User: This site on human Mucin-6 (MUC6) mixes nonpolar strand residues with loops rich in charged side chains and backbone polar groups. How does a helical minibinder satisfy both kinds of chemistry?

Target: GHCSLEGGSFVTTFDARPYRFHGTCTYILLQSPQLPEDGALMAVYDKSGVSHSETSLVAVVYLSRQDKIVISQDEVVTNNGEAKWLPYKTRNITVFRQTSTHLQMATSFGLELVVQLRPIFQAYVTVGPQFRGQTRGLCGNFNGDTTDDFTTSMGIAEGTASLFVDSWRAGNCPAALERETDPCS

Starting binder: DTLREEAERLYDEARKLMEEAIRAFEAGNFEEAFRLAMEAGRLITEAIRLAAEAIKEGDTDPWTILFLRYAEWLAEIVEEFIERVAEEL

Reply: It has to cover nonpolar surface while offering partners to any polar groups it shields from water. The starting design lays its third helix across the site, with the first helix adding salt bridges. All structures and binding outcomes discussed here are computed, not measured.

User: Describe the change in predicted affinity from the first trial, F67L/E72D.

Reply: Predicted affinity holds about steady. On binder helix 3, neither Phe67 nor Leu67 keeps contact with the target, and either acid at 72 only grazes target Ser153 and Met154. The starting sequence remains the working design.

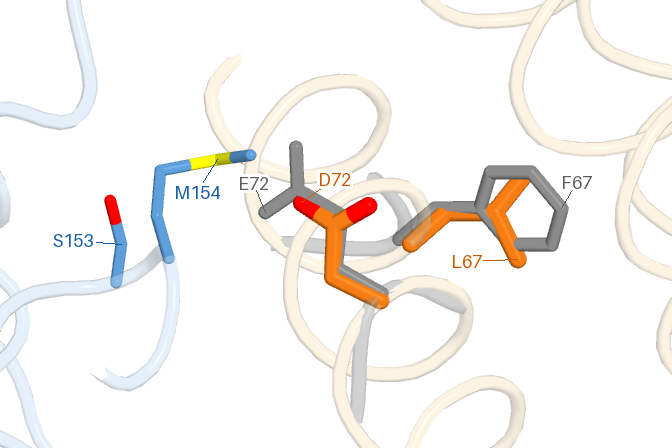
F67L/E72D with target Ser153 and Met154, showing old side chains in gray, new ones in orange and target residues in blue. Only one of the repeated predictions is pictured each time, with dashes for its possible hydrogen bonds; the text follows the consensus of the predictions, so the two can differ.

User: What happens to binding in the L66H variant?

Reply: It likely goes up a great deal. Binder Leu66, on helix 3, rests against target Ala40 and Met42. His66 keeps that packing, adds contact with target Gln31, and hydrogen-bonds to Gln31 and the backbone of target Asp38. The imidazole plausibly suits this boundary because it offers both a flat packing face and polar nitrogens. L66H enters the working design.

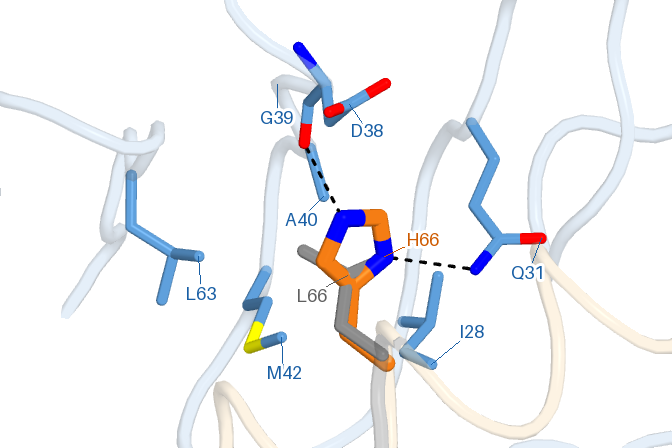
L66H with target Gln31, Asp38, Ala40 and Met42.

User: Does E19R/H66L/F67L leave affinity intact?

Reply: No, predicted affinity drops, and the working design stands. Leu66 touches target Ala40, Met42 and Leu63 but gives up histidine's hydrogen bonds. Binder positions 19, on helix 1, and 67 have no lasting target contact before or after, so position 66 is the likeliest cause.

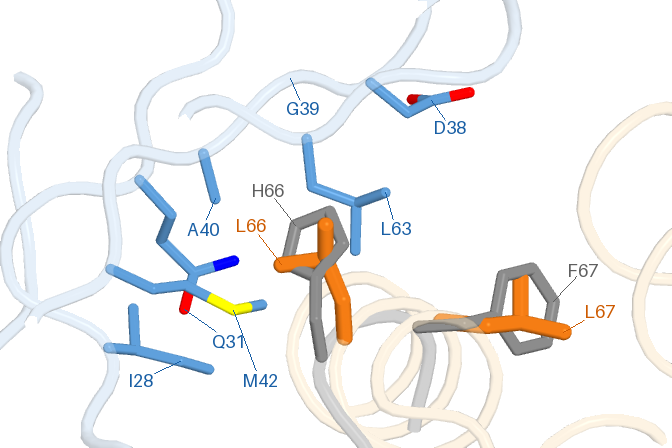
H66L/F67L with target Gln31, Ala40, Met42 and Leu63.

User: Does E8L/H66L/F67L enhance binding?

Reply: No, it slightly reduces predicted binding and is not kept. The bonds from position 66 to target Gln31 and Asp38 disappear again. On binder helix 1, Leu8 only brushes target Arg65, as Glu8 does, so the contacts do not explain the milder loss.

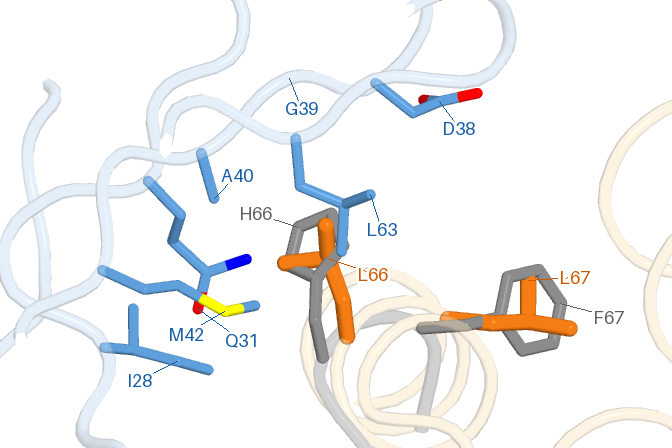
H66L/F67L with target Ile28, Gln31, Asp38 and Ala40.

User: How does predicted affinity change with H66L/F67L/E72Q?

Reply: Predicted affinity falls, so these are set aside. Binder Gln72 lacks glutamate's charge but stays just as marginal to target Ser153 and Met154. Leu66 retains only the packing against target Ala40 and Met42, which again suggests a cost from lost hydrogen bonds.

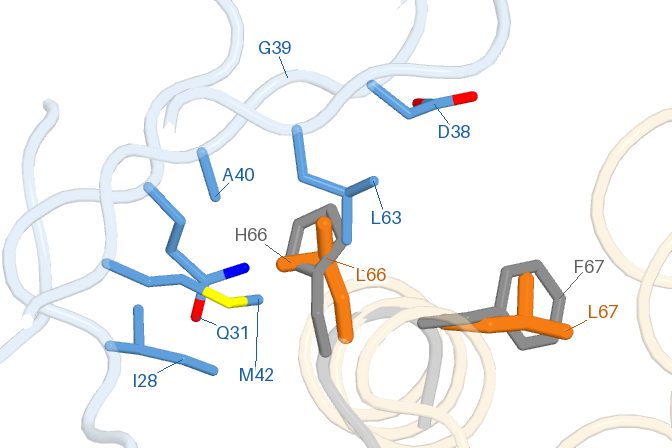
H66L/F67L with target Gln31, Ala40 and Met42.

User: What happens to binding with H66I/F67L?

Reply: It likely goes down sharply, and the working design keeps His66. Ile66 meets target Ile28, Ala40 and Met42 and preserves a backbone hydrogen bond to Gln31, but its side chain cannot form any. Beta branching may also suit the helix poorly, although this trial does not isolate isoleucine.

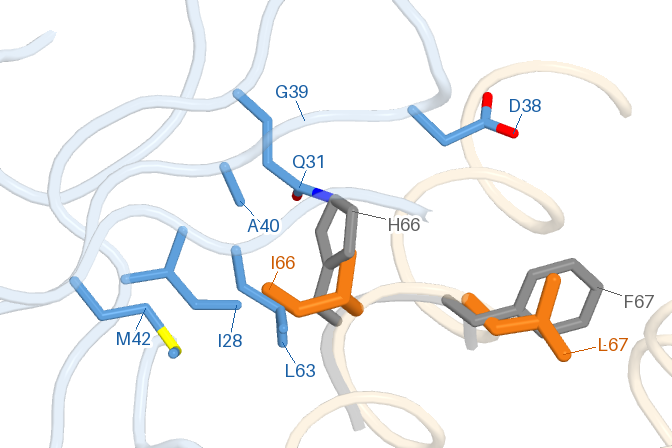
H66I/F67L with target Ile28, Gln31, Ala40 and Met42.

User: Is affinity intact after H66L/F67L/E76Q?

Reply: No, computed affinity drops steeply, and nothing carries forward. Besides the loss of histidine's bonds, the salt bridge from Glu76 on binder helix 3 to target Arg136 becomes a hydrogen bond from neutral Gln76. The drop exceeds those of the other H66L/F67L variants, suggesting that this charge pair matters.

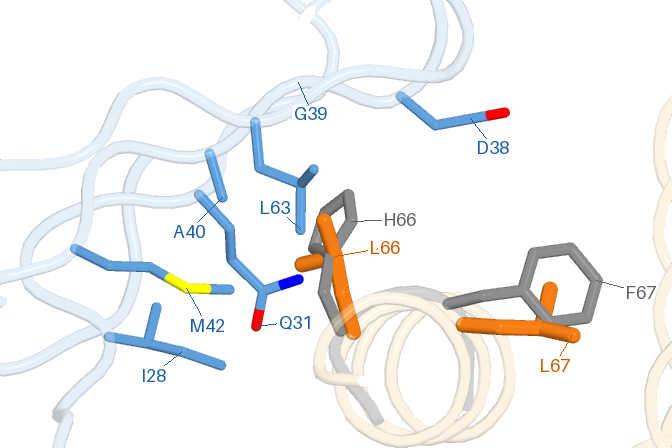
H66L/F67L with target Gln31, Asp38, Met42 and Leu63.

User: Does L50E/T60D/I65Y enhance binding?

Reply: Yes, it enhances predicted binding, and all three replacements join the working design. On binder helix 3, Tyr65 keeps isoleucine's contact with target Ala170 and Gly171 and adds a hydrogen bond to the Asn172 backbone. Binder loop residue 60 loses its contact with Asn172, while position 50 on helix 2 has no stable target partner either way. Tyrosine's reach and hydroxyl may explain the gain, but the replacements are not tested separately.

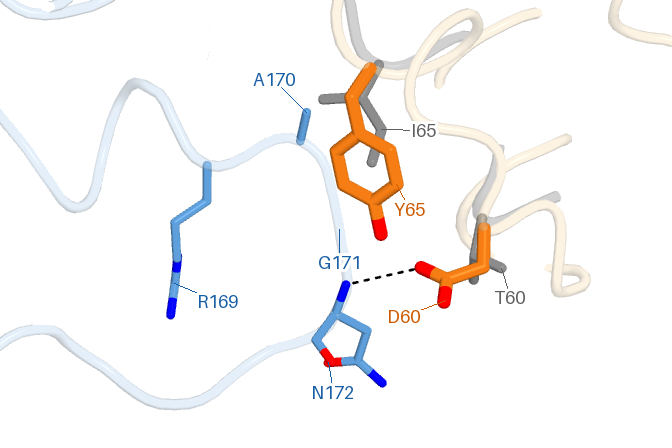
T60D/I65Y with target Arg169, Ala170, Gly171 and Asn172.

User: Describe the effect of E8A on predicted affinity.

Reply: Predicted affinity falls sharply, so binder Glu8 stays. Both residues merely skim target Arg65. Elsewhere, binder Pro62 leaves target Thr26 and binder Tyr65 loses its bond to Asn172, while binder Arg69 gains one to target Ser153. Given the mild loss in the earlier variant containing E8L, neither charge nor these contacts clearly explain so large an effect.

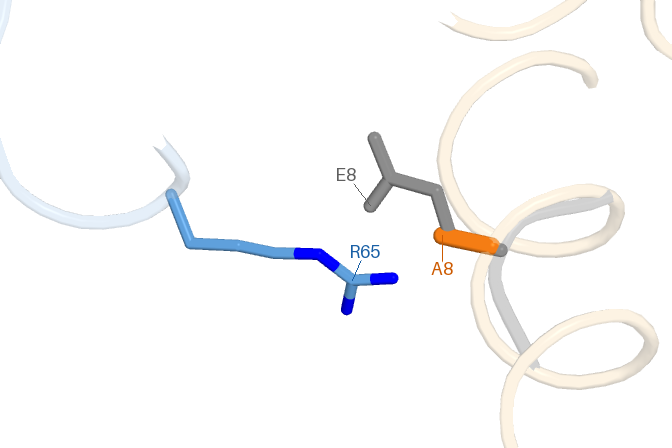
E8A with target Arg65.

User: What happens to binding in Y11F/H66L?

Reply: It likely stays put, and the working design is unchanged. Either ring at position 11, on binder helix 1, only grazes target Asp38 and Arg65. Leu66 loses histidine's hydrogen bonds but picks up target Ile28, and binder Arg69 and Tyr70 gain bonds to target Ser153 and the Gly39 backbone, respectively. These might compensate, but similar contacts appear in poorer variants, so the tolerance remains unexplained.

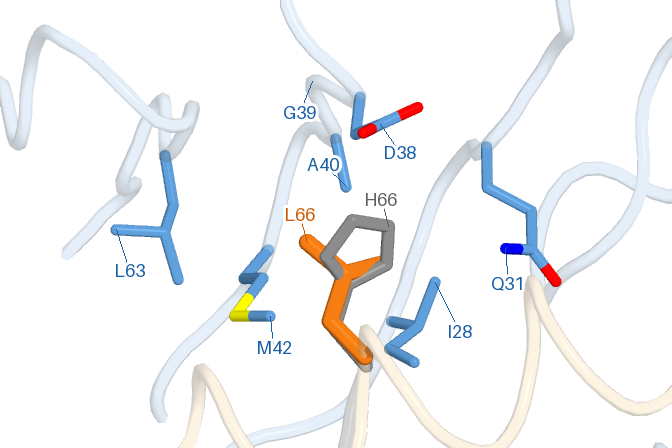
H66L with target Ile28, Gln31, Gly39 and Met42.

User: Does M38E/T45K/L74F leave affinity intact?

Reply: Predicted affinity actually increases slightly, and all three enter the working design. Binder positions 38 and 45 on helix 2 and 74 on helix 3 make no sustained target contact before or after. Binder Tyr11 gains a hydrogen bond to target Asp38, so the effect may be indirect, and no single replacement can take the credit.

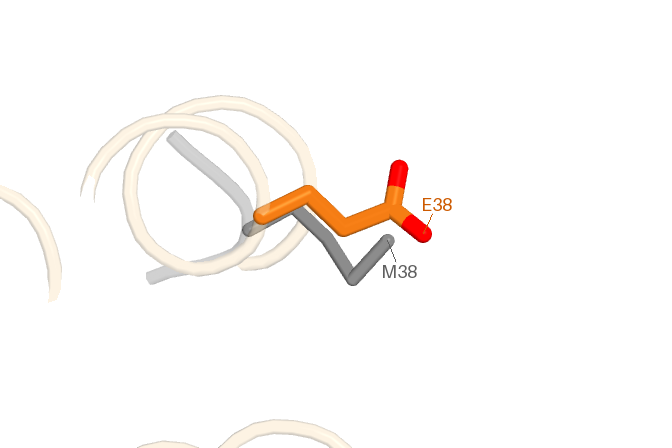
M38E, with no target residue near enough to draw.

User: Does Y11F alone enhance binding?

Reply: No, modelled binding is essentially unaltered, and binder Tyr11 stays. Removing its hydroxyl removes the bond to target Asp38. Binder Tyr65 and Tyr70 also lose their bonds to the backbones of target Asn172 and Ser32, so these interactions appear dispensable here.

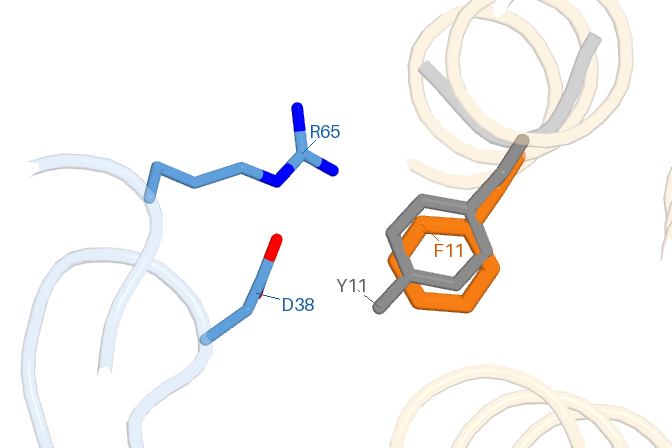
Y11F with target Asp38 and Arg65.

User: Describe the change in predicted affinity from E38K/H66L/A86E.

Reply: Predicted affinity falls, and the variant is not kept. Binder positions 38 and 86, the latter on helix 3, change charge without engaging the target. Leu66 lies against target Ala40, Met42 and Leu63 but lacks the bonds to Gln31 and Asp38. That probably contributes, though leucine's cost varies with the surrounding sequence.

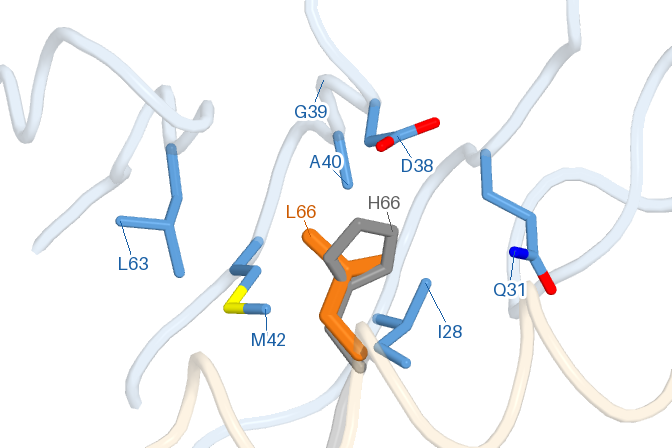
H66L with target Gln31, Asp38, Ala40 and Leu63.

User: What happens to binding with P62F?

Reply: It likely goes down a great deal, so binder Pro62 stays. Early in helix 3, proline sits against target Thr26 and Met42. Phe62 keeps both and reaches target Lys68, but binder Trp63 loses target Leu63 and binder Tyr11 loses its bond to Asp38. The bulky ring may displace its neighbors, or proline's rigidity may help shape the start of the helix.

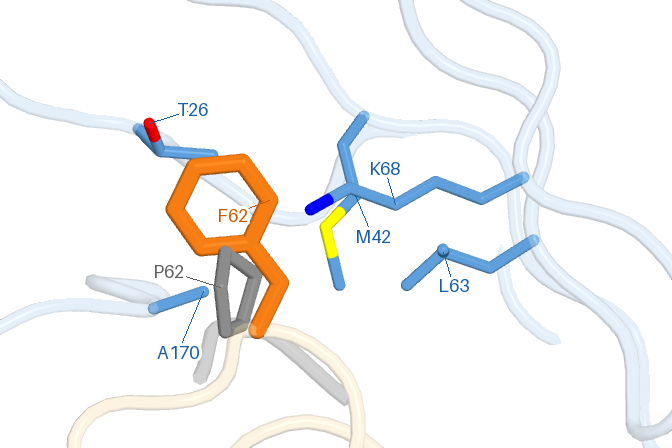
P62F with target Thr26, Met42, Leu63 and Lys68.

User: Which design comes out best overall?

Reply: The one carrying M38E/T45K/L50E/T60D/I65Y/L66H/L74F. Its predicted binding is far better than the start's, and its interface is modelled with confidence.

Final binder: DTLREEAERLYDEARKLMEEAIRAFEAGNFEEAFRLAEEAGRLIKEAIREAAEAIKEGDDDPWTYHFLRYAEWFAEIVEEFIERVAEEL

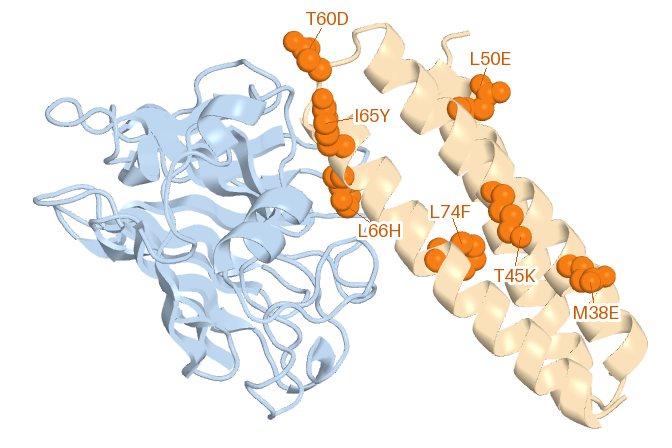
The final complex, with the target in pale blue, the binder in pale orange and side chains that differ from the start as orange spheres.

User: What does this target want from a binder?

Reply: The predictions favor an interface carried by helix 3, with side chains that both pack and hydrogen-bond. The clearest case is binder His66, which covers target Ala40 and Met42 while bonding to Gln31 and the Asp38 backbone. They also favor compact proline at binder position 62 and, on evidence from combined replacements, an acid at 76 facing target Arg136 and tyrosine at 65 beside target Asn172.

Other modelled contacts go untested by replacement. Binder Trp63 lies along target Leu63 to Arg65, binder Arg69 meets target Ser153 and Trp168, and binder Tyr70 and Trp73 cover the loop around target Gln31. From helix 1, Asp12 pairs with target Arg65.

The predictions disfavor phenylalanine at binder position 62, alanine at 8, probably a neutral residue at 76, and, in most backgrounds, a purely aliphatic side chain at 66.